# Questions at the interface of a minibinder and a DUF2501 protein

The target is a DUF2501 domain-containing protein. Its binding site is built mostly from helices, with a stretch of strand and several loops, and draws on both ends of the chain.

Target sequence: MRNLVRVSLTGLFLGANLATAFAQATPEQMEMAYNAARNQLGVLQYCQEKGYTDGGAIDIQTKMIALIPAPADTSKADAAEATGKQGKVSAMGMEQDIATSAKAQNISEEKLCQTMADAVKQAGAQLPQ

The binder is a 63-residue minibinder with two helices.

Starting sequence: PSLPAIILAIVIALIIYTALIIFYPKLKKAGITDKEFRELLREVKKELKEEIKEAKKEEKEKQ

A model of the two together, with the target as the first chain:
Amino acid sequence: MRNLVRVSLTGLFLGANLATAFAQATPEQMEMAYNAARNQLGVLQYCQEKGYTDGGAIDIQTKMIALIPAPADTSKADAAEATGKQGKVSAMGMEQDIATSAKAQNISEEKLCQTMADAVKQAGAQLPQ
Amino acid sequence: PSLPAIILAIVIALIIYTALIIFYPKLKKAGITDKEFRELLREVKKELKEEIKEAKKEEKEKQ
């Protein structure tokens, strides 16, 4: 287990920059990335609905997703976004409730929501447009 | 790399960063140490900053 985790992490960073790695992505890998981005959009919507964050991160994530090539069939992406709206993060072949993660880390859901939203906002504030 | 490719990389880096934070309890059960986790977060954050710099550079070169 530990060696498998280390090999996976090393492969990620030894593959140079993420942009270089995704420039070589297959259509399947692109769809997986698109679906994960849609799930994160739904999670940000969950956080706003709960009152933990404002809509700024949603606006940024929406604009960034619009620049990603969408798969021909977006039904899985629609489902991924709906899953996120229920407070479930689905990425890297794993799924985790925000509430469960907050409890396991002994922090509030609001803190997790704000952490995620702040990361999106910081990236968007530094991007052109 | 083109600007759309850089934006995709930024989105993916954001997804990885937030997923690591959300999935940390499961990663600890799978055997990742706190030190390894913190190093991974630092590297993902570093990669995110580098991709943002590339996006700014690409936009400037288009002007």
């Amino acid at each position: 287990m530990r060696n498998l985790v280390r090999v996976s992490l090393t492969g990620l960073f030894l593959g140079a920059n993420l942009a270089t790695a995704f420039a070589q992505a297959t259509p399947e890998q692109m769809e997986m990335a698109y679906n994960a981005a849609r799930n994160q959009l739904g999670v940000l919507q969950y956080c706003q609905e709960k009152g933990y964050t404002d809509g700024g991160a949603i606006d940024i994530q929406t604009k960034m997703i619009a620049l990603i090539p969408a798969p021909a069939d977006t039904s899985k992406a629609d489902a991924a976004e709906a899953t996120g709206k229920q407070g479930k993060v689905s990425a890297m072949g794993m799924e985790q409730d925000i509430a469960t993660s907050a409890k396991a880390q002994n922090i509030s859901e609001e803190k997790l929501c704000q952490t995620m939203a702040d990361a999106v906002k910081q990236a968007g504030a530094q991007l052109p447009q | 790399p083109s600007l759309p490719a850089i934006i995709l990389a930024i989105v993916i880096a954001l997804i990885i960063y937030t997923a690591l934070i959300i999935f940390y309890p499961k990663l600890k059960k799978a055997g990742i140490t706190d030190k390894e986790f913190r190093e991974l977060l630092r590297e993902v954050k570093k990669e995110l900053k580098e991709e943002i710099k590339e996006a700014k550079k690409e936009e400037k070169e288009k002007q």

Every structure and effect on binding described here comes from computation rather than experiment. Each round makes substitutions in the incumbent, the best design so far, and is judged against it.

## Along binder helix 1

Round 1. Would I10F with V11Y hurt how this binder sticks to the target?

Result: Yes, the pair is predicted to hurt, so the starting design stays. F10 keeps the contact with target L127 and adds target M64 and A123. Y11 still sits against target A37, M64 and I68 and gains a hydrogen bond to target Q61, but binder I7 loses target M64. The rings may crowd this patch, though neither is tested alone.

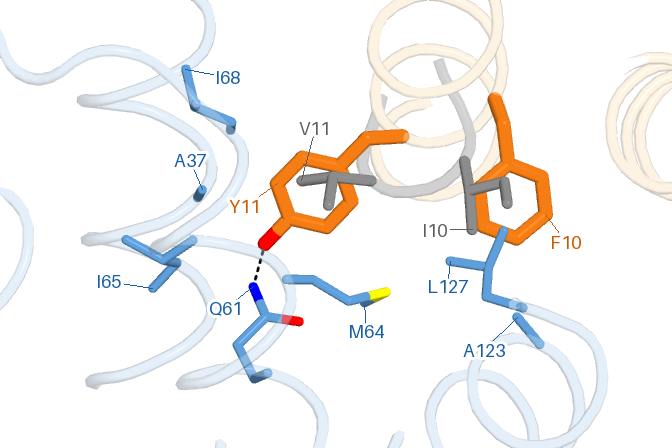
V11Y and I10F near target A37, Q61, M64, I68, A123 and L127, with old side chains gray, new ones orange and target residues blue. These views use one predicted model apiece and draw its polar contacts as dashes; the discussion ignores those that don't recur across predictions.

Round 2. Is the Y24R variant a stronger or weaker binder than the incumbent?

Result: Stronger, by prediction, and R24 is carried forward. Tyrosine and arginine both lie against target Q105, so the contacts do not explain the gain. A flexible, charged side chain may suit this polar spot better than a ring.

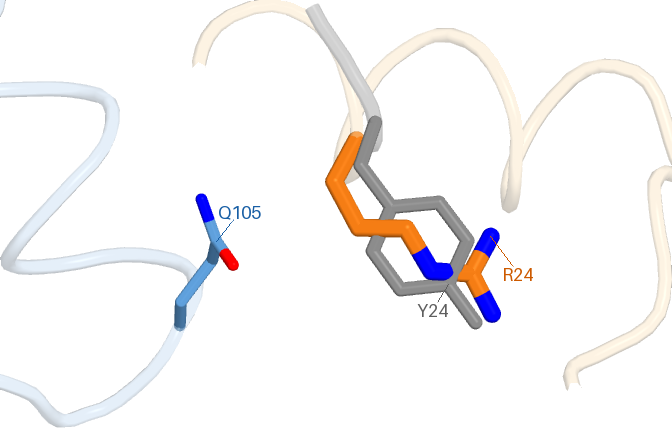
Y24R beside target Q105.

Round 3. Can you tell me if V11L with K26Q compromises binding?

Result: It doesn't; predicted binding strengthens, and both are kept. L11 meets target A37, M64 and I68 as valine does, perhaps filling the hydrophobic space more fully. Position 26 trades a hydrogen bond to the backbone of target E95 for contact with target M94. Binder Y17 also gains target T115, and binder T18 gains target V89. Neither substitution can be credited alone.

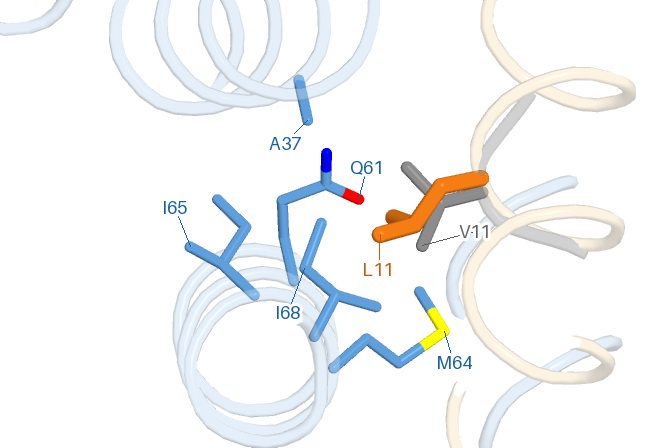
V11L among target A37, Q61, M64, I65 and I68.

## The target's N-terminal region and Q105

Round 4. True or false: L8V, A13E and E43L together make a weaker binder?

Result: False; computed binding barely shifts, and the incumbent stays. The shorter V8 still reaches target F22, M30 and I68. E13 presses on target L18, which alanine only grazes, while binder E47 loses that residue. Position 43, on helix 2, remains at the fringe of target F13.

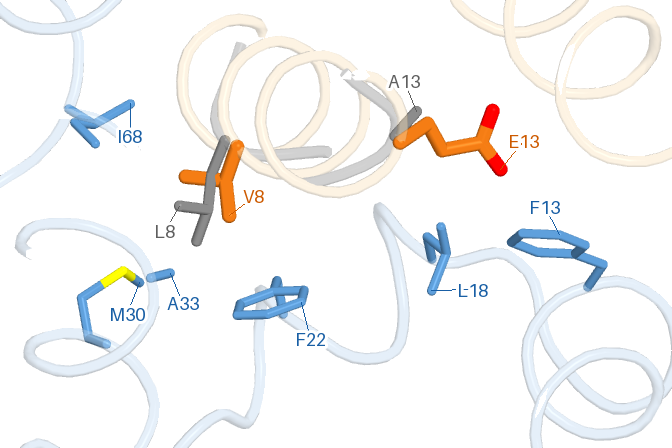
L8V and A13E with target F13, L18, F22, M30 and I68.

Round 5. Would R24H with V44F hurt the binder's hold on the target?

Result: Yes, it is predicted to hurt badly, and both are discarded. H24 adds a hydrogen bond to target Q105, and F44 on helix 2 rests on target F13 as valine does. However, binder I10, Y17 and T18 lose target L127, T115 and V89, respectively. Extra bulk at 44 may unseat helix 1, and losing the arginine may contribute.

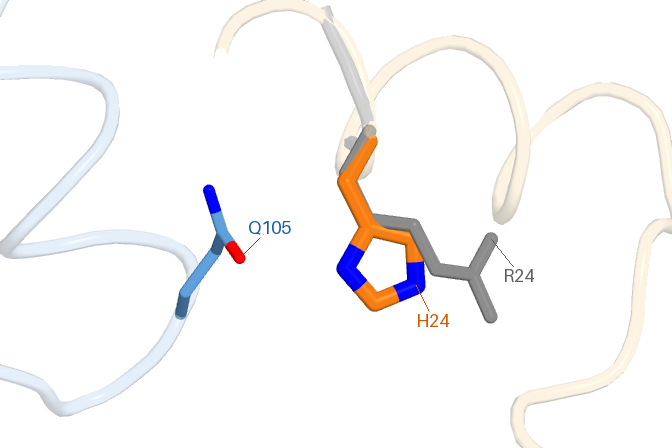
R24H beside target Q105.

## The target's strands and the helices of the site

Round 6. Is the variant with P4Y, F23Y and K56Y stronger or weaker than the incumbent?

Result: Weaker in the model, so none is kept. Y23 retains phenylalanine's contacts with target M94, E95 and Q96 and adds hydrogen bonds to the target backbone at V89, A91 and M94. Y4 reaches target P69, whereas proline skims target L67 and I68. Y56 stays against target Q126 but lacks lysine's hydrogen bond. The new bonds may not repay the cost of stripping water from polar groups, but the three effects cannot be separated.

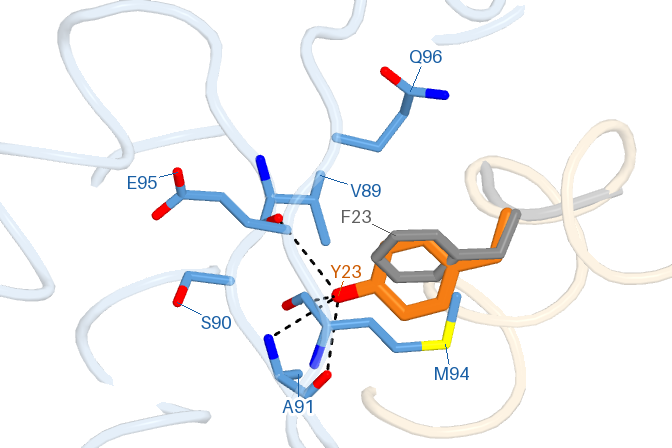
F23Y with target V89, A91, M94, E95 and Q96.

Round 7. Does L14I with I22V compromise binding?

Result: No, predicted binding is intact, though no better, so the incumbent remains. Position 14 keeps target V120 and exchanges target A119 for A123. Position 22 exchanges target M116 for L112, retaining target V89 and Q96 and its backbone hydrogen bond to target S101. These aliphatic swaps seem to trade equivalent contacts.

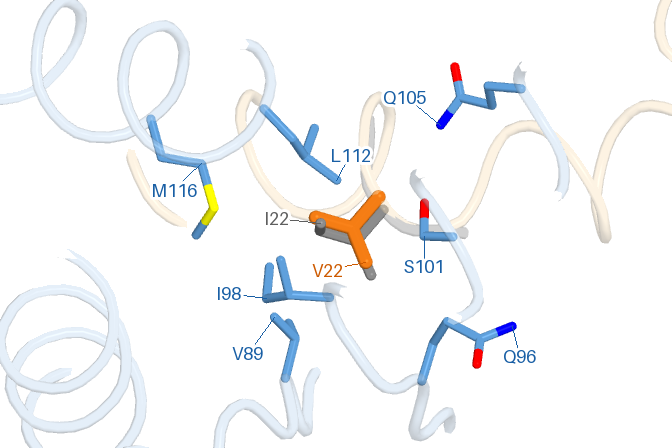
I22V among target V89, Q96, S101, L112 and M116.

Round 8. True or false: L11I, E51D and I52V together weaken the binder?

Result: False; modelled binding hardly moves, and none is adopted. I11 holds target M64 and I68 but misses target A37. On helix 2, the shorter D51 loses the hydrogen bond to the backbone of target L18, while V52 keeps target A123 and Q126. A new contact between binder L14 and target M64 may offset the losses.

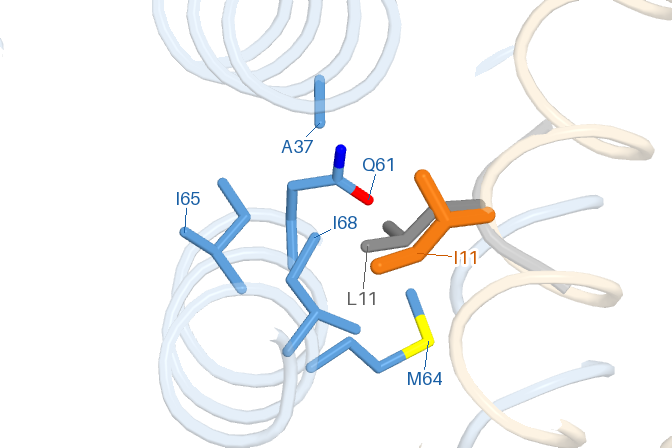
L11I among target A37, Q61, M64, I65 and I68.

## Around target Q105 and R6

Round 9. Would R24M hurt how the binder sticks?

Result: Yes, it is expected to hurt, and arginine stays. Methionine still touches target Q105, but binder Y17 and T18 lose target T115 and V89. Since methionine is also long and flexible, arginine's charged tip may be what matters.

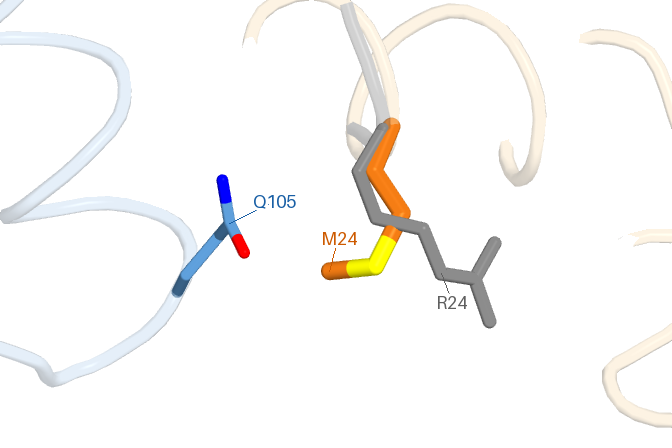
R24M beside target Q105.

Round 10. Is the E36D variant a stronger or weaker binder than the incumbent?

Result: Neither; it is predicted to be about on par, and E36 stays. This helix 2 glutamate forms a salt bridge with target R6, whereas the shorter aspartate makes no lasting contact. The bridge apparently contributes little, as is common for charge pairs exposed to water.

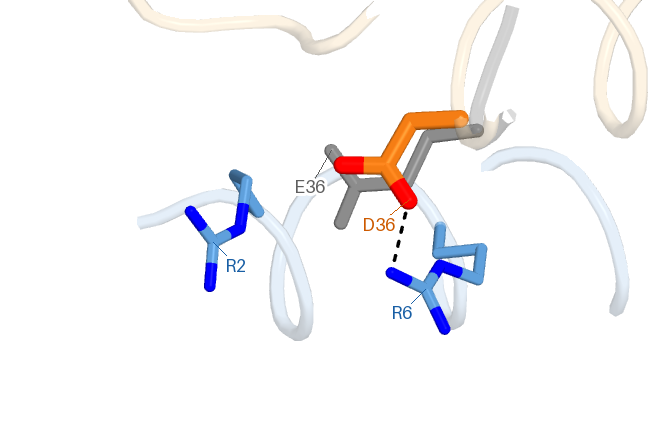
E36D near target R2 and R6.

Round 11. Can you tell me if R24F with E36Q compromises binding?

Result: Yes, computed binding is compromised, and both are dropped. F24 keeps the contact with target Q105, Q36 loses the salt bridge to target R6, and binder I10, I16 and Y17 lose target L127, F13 and T115. Because the bridge looks dispensable in round 10, replacing arginine is the likelier cause, although this round does not isolate it.

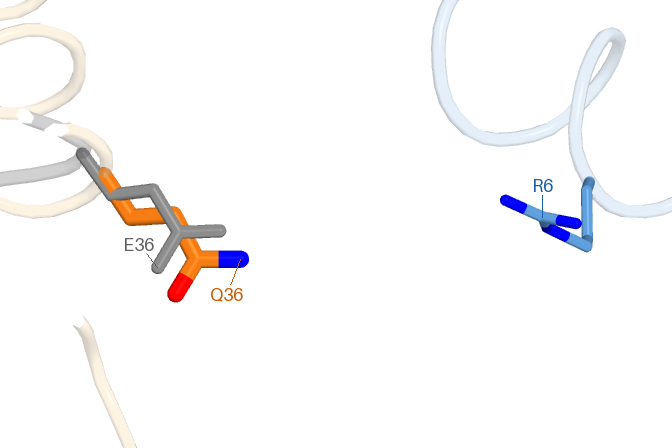
E36Q near target R6.

## The two ends of the target chain

Round 12. True or false: Y17H with I52S makes a weaker binder?

Result: False, it is predicted to become stronger, and both join the incumbent. H17 keeps tyrosine's contacts with target T115 and A119. S52 gives up target Q126 but stays against target A123 and hydrogen-bonds to its backbone. Binder I21 also gains target T115 and M116. Serine may satisfy a free backbone group near the end of the target helix, and the smaller ring may let helix 1 settle closer; either could account for the gain.

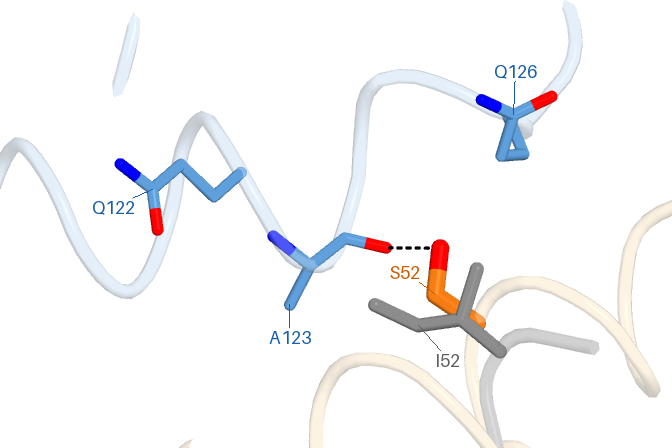
I52S with target Q122, A123 and Q126.

Round 13. Would V44W hurt the binder's grip?

Result: Yes, the predicted loss is large, and valine stays. Where valine only brushes target F13, tryptophan presses against target L12, F13 and L18. Meanwhile binder H17 loses target T115 and A119, and binder I21 loses target M116. As in round 5, a large ring here may win local packing at the expense of helix 1.

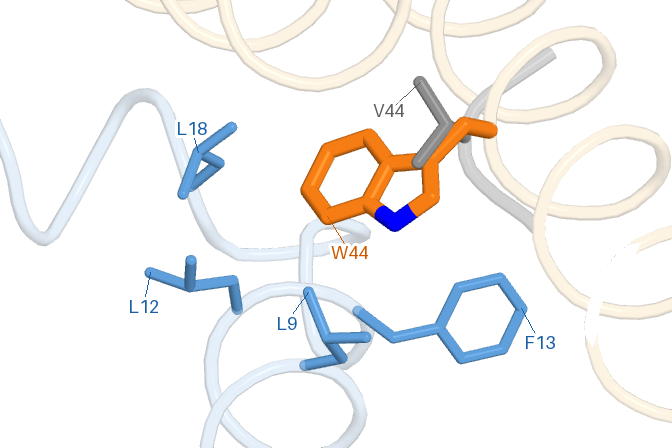
V44W among target L9, L12, F13 and L18.

Round 14. Is the I21V variant stronger or weaker than the incumbent?

Result: Neither; the two are modelled as about equal, so I21 remains. Valine keeps target T115 and the backbone hydrogen bond to target Q105 but no longer reaches target M116. That contact appears dispensable for this position.

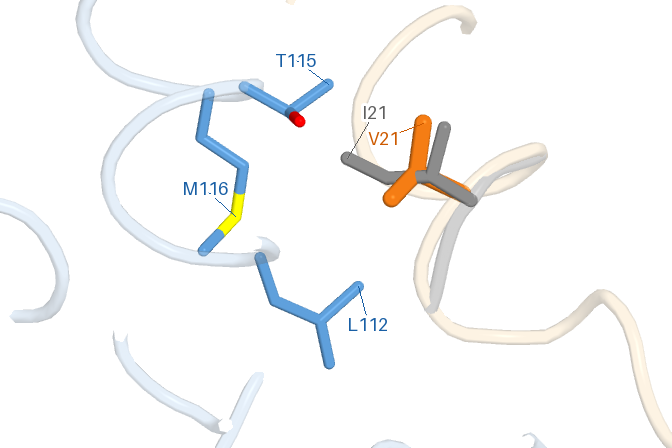
I21V near target L112, T115 and M116.

Round 15. Does A13K compromise binding?

Result: It doesn't; it is predicted to strengthen it, and K13 is carried forward. Neither alanine nor lysine at this helix 1 position holds a consistent target contact in this comparison. Nearby, target F22 switches from binder I12 to A5, and binder A9 loses target A19. These shifts do not clearly explain the gain.

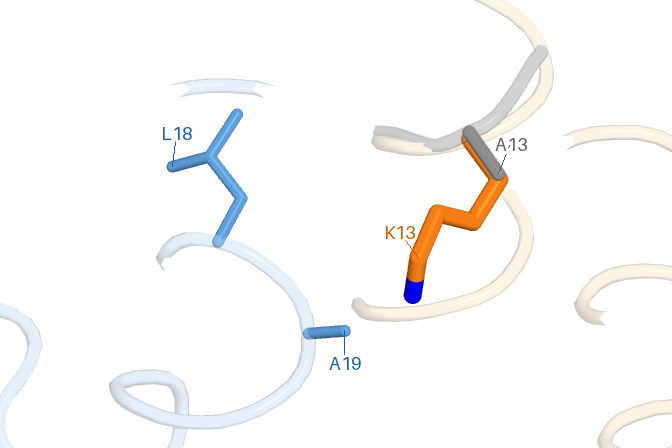
A13K near target L18 and A19.

## Around target L127

Round 16. True or false: I7V makes a weaker binder?

Result: False; expected binding barely changes, and I7 stays. Valine keeps target M64, L67 and I68 but loses target L127, while binder L14 picks up target M64. This hydrophobic patch seems to accept either branched side chain.

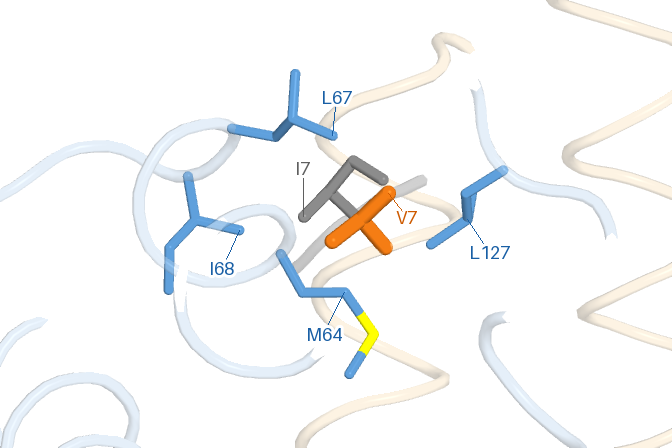
I7V among target M64, L67, I68 and L127.

Round 17. Would L40M, A55L and E59I together hurt how the binder sticks?

Result: No, the prediction is that they help, and all three helix 2 substitutions are kept. M40 reaches target L9, where the incumbent's leucine has no stable contact. L55 and I59 both lie against target Q126 and L127, replacing alanine's faint touch on target L127 and glutamate's contact with target P128. Binder S52 adds a hydrogen bond to the backbone of target Q122. Nonpolar cover for the target's tail is a plausible reason, but the individual contributions are unknown.

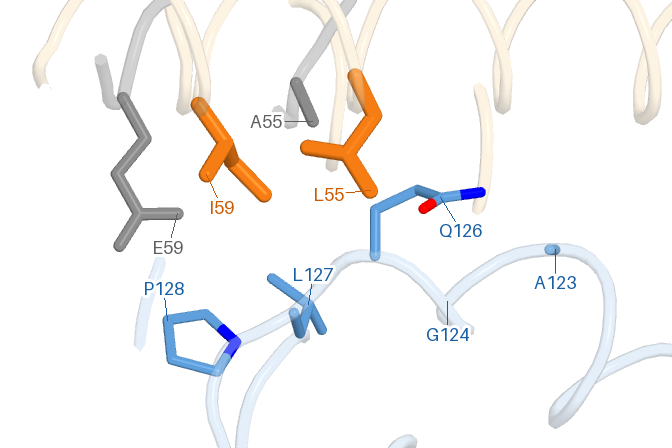
A55L and E59I with target A123, Q126, L127 and P128.

## The interface as a whole

The best design overall is the one from round 17, carrying V11L, A13K, Y17H, Y24R, K26Q, L40M, I52S, A55L and E59I. It is predicted to bind far better than the start, and its interface is modelled with confidence. In this model, unlike in round 15, binder K13 touches target F13 and A16 and hydrogen-bonds to the latter's backbone, so its role remains uncertain.

Final sequence: PSLPAIILAILIKLIIHTALIIFRPQLKKAGITDKEFREMLREVKKELKEESKELKKEIKEKQ

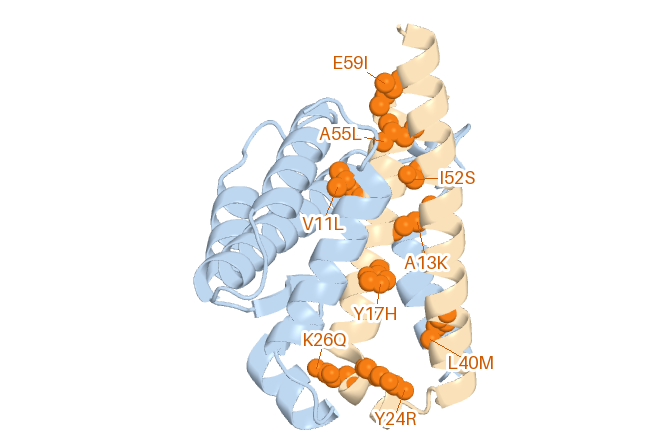
The whole final complex, with the target pale blue, the binder pale orange and side chains that differ from the start shown as orange spheres.

What does this target want from a binder?

The predictions favor a largely aliphatic face on helix 1. Binder I7, L8 and L11 cover the patch around target M64 and I68, binder L14 meets target V120, and binder I22 and F23 lie against the strands. Modest aliphatic swaps are tolerated at 7, 8, 11, 14, 21 and 22. At 24, arginine is preferred to tyrosine and methionine, and at 13, lysine to alanine. Binder H17 and Q26 are supported only as members of paired substitutions.

On helix 2, the favored combinations put serine at 52 against the target backbone, nonpolar side chains at 55 and 59 against the target's tail, and methionine at 40. The salt bridge from binder E36 looks optional.

The predictions argue most strongly against a large aromatic at 44. More tentatively, since each comes with other substitutions, they disfavor rings at 10 and 11, tyrosines at 4, 23 and 56, and histidine or phenylalanine at 24. Added local contacts often fail to improve predicted binding when helix 1 loses its hold elsewhere.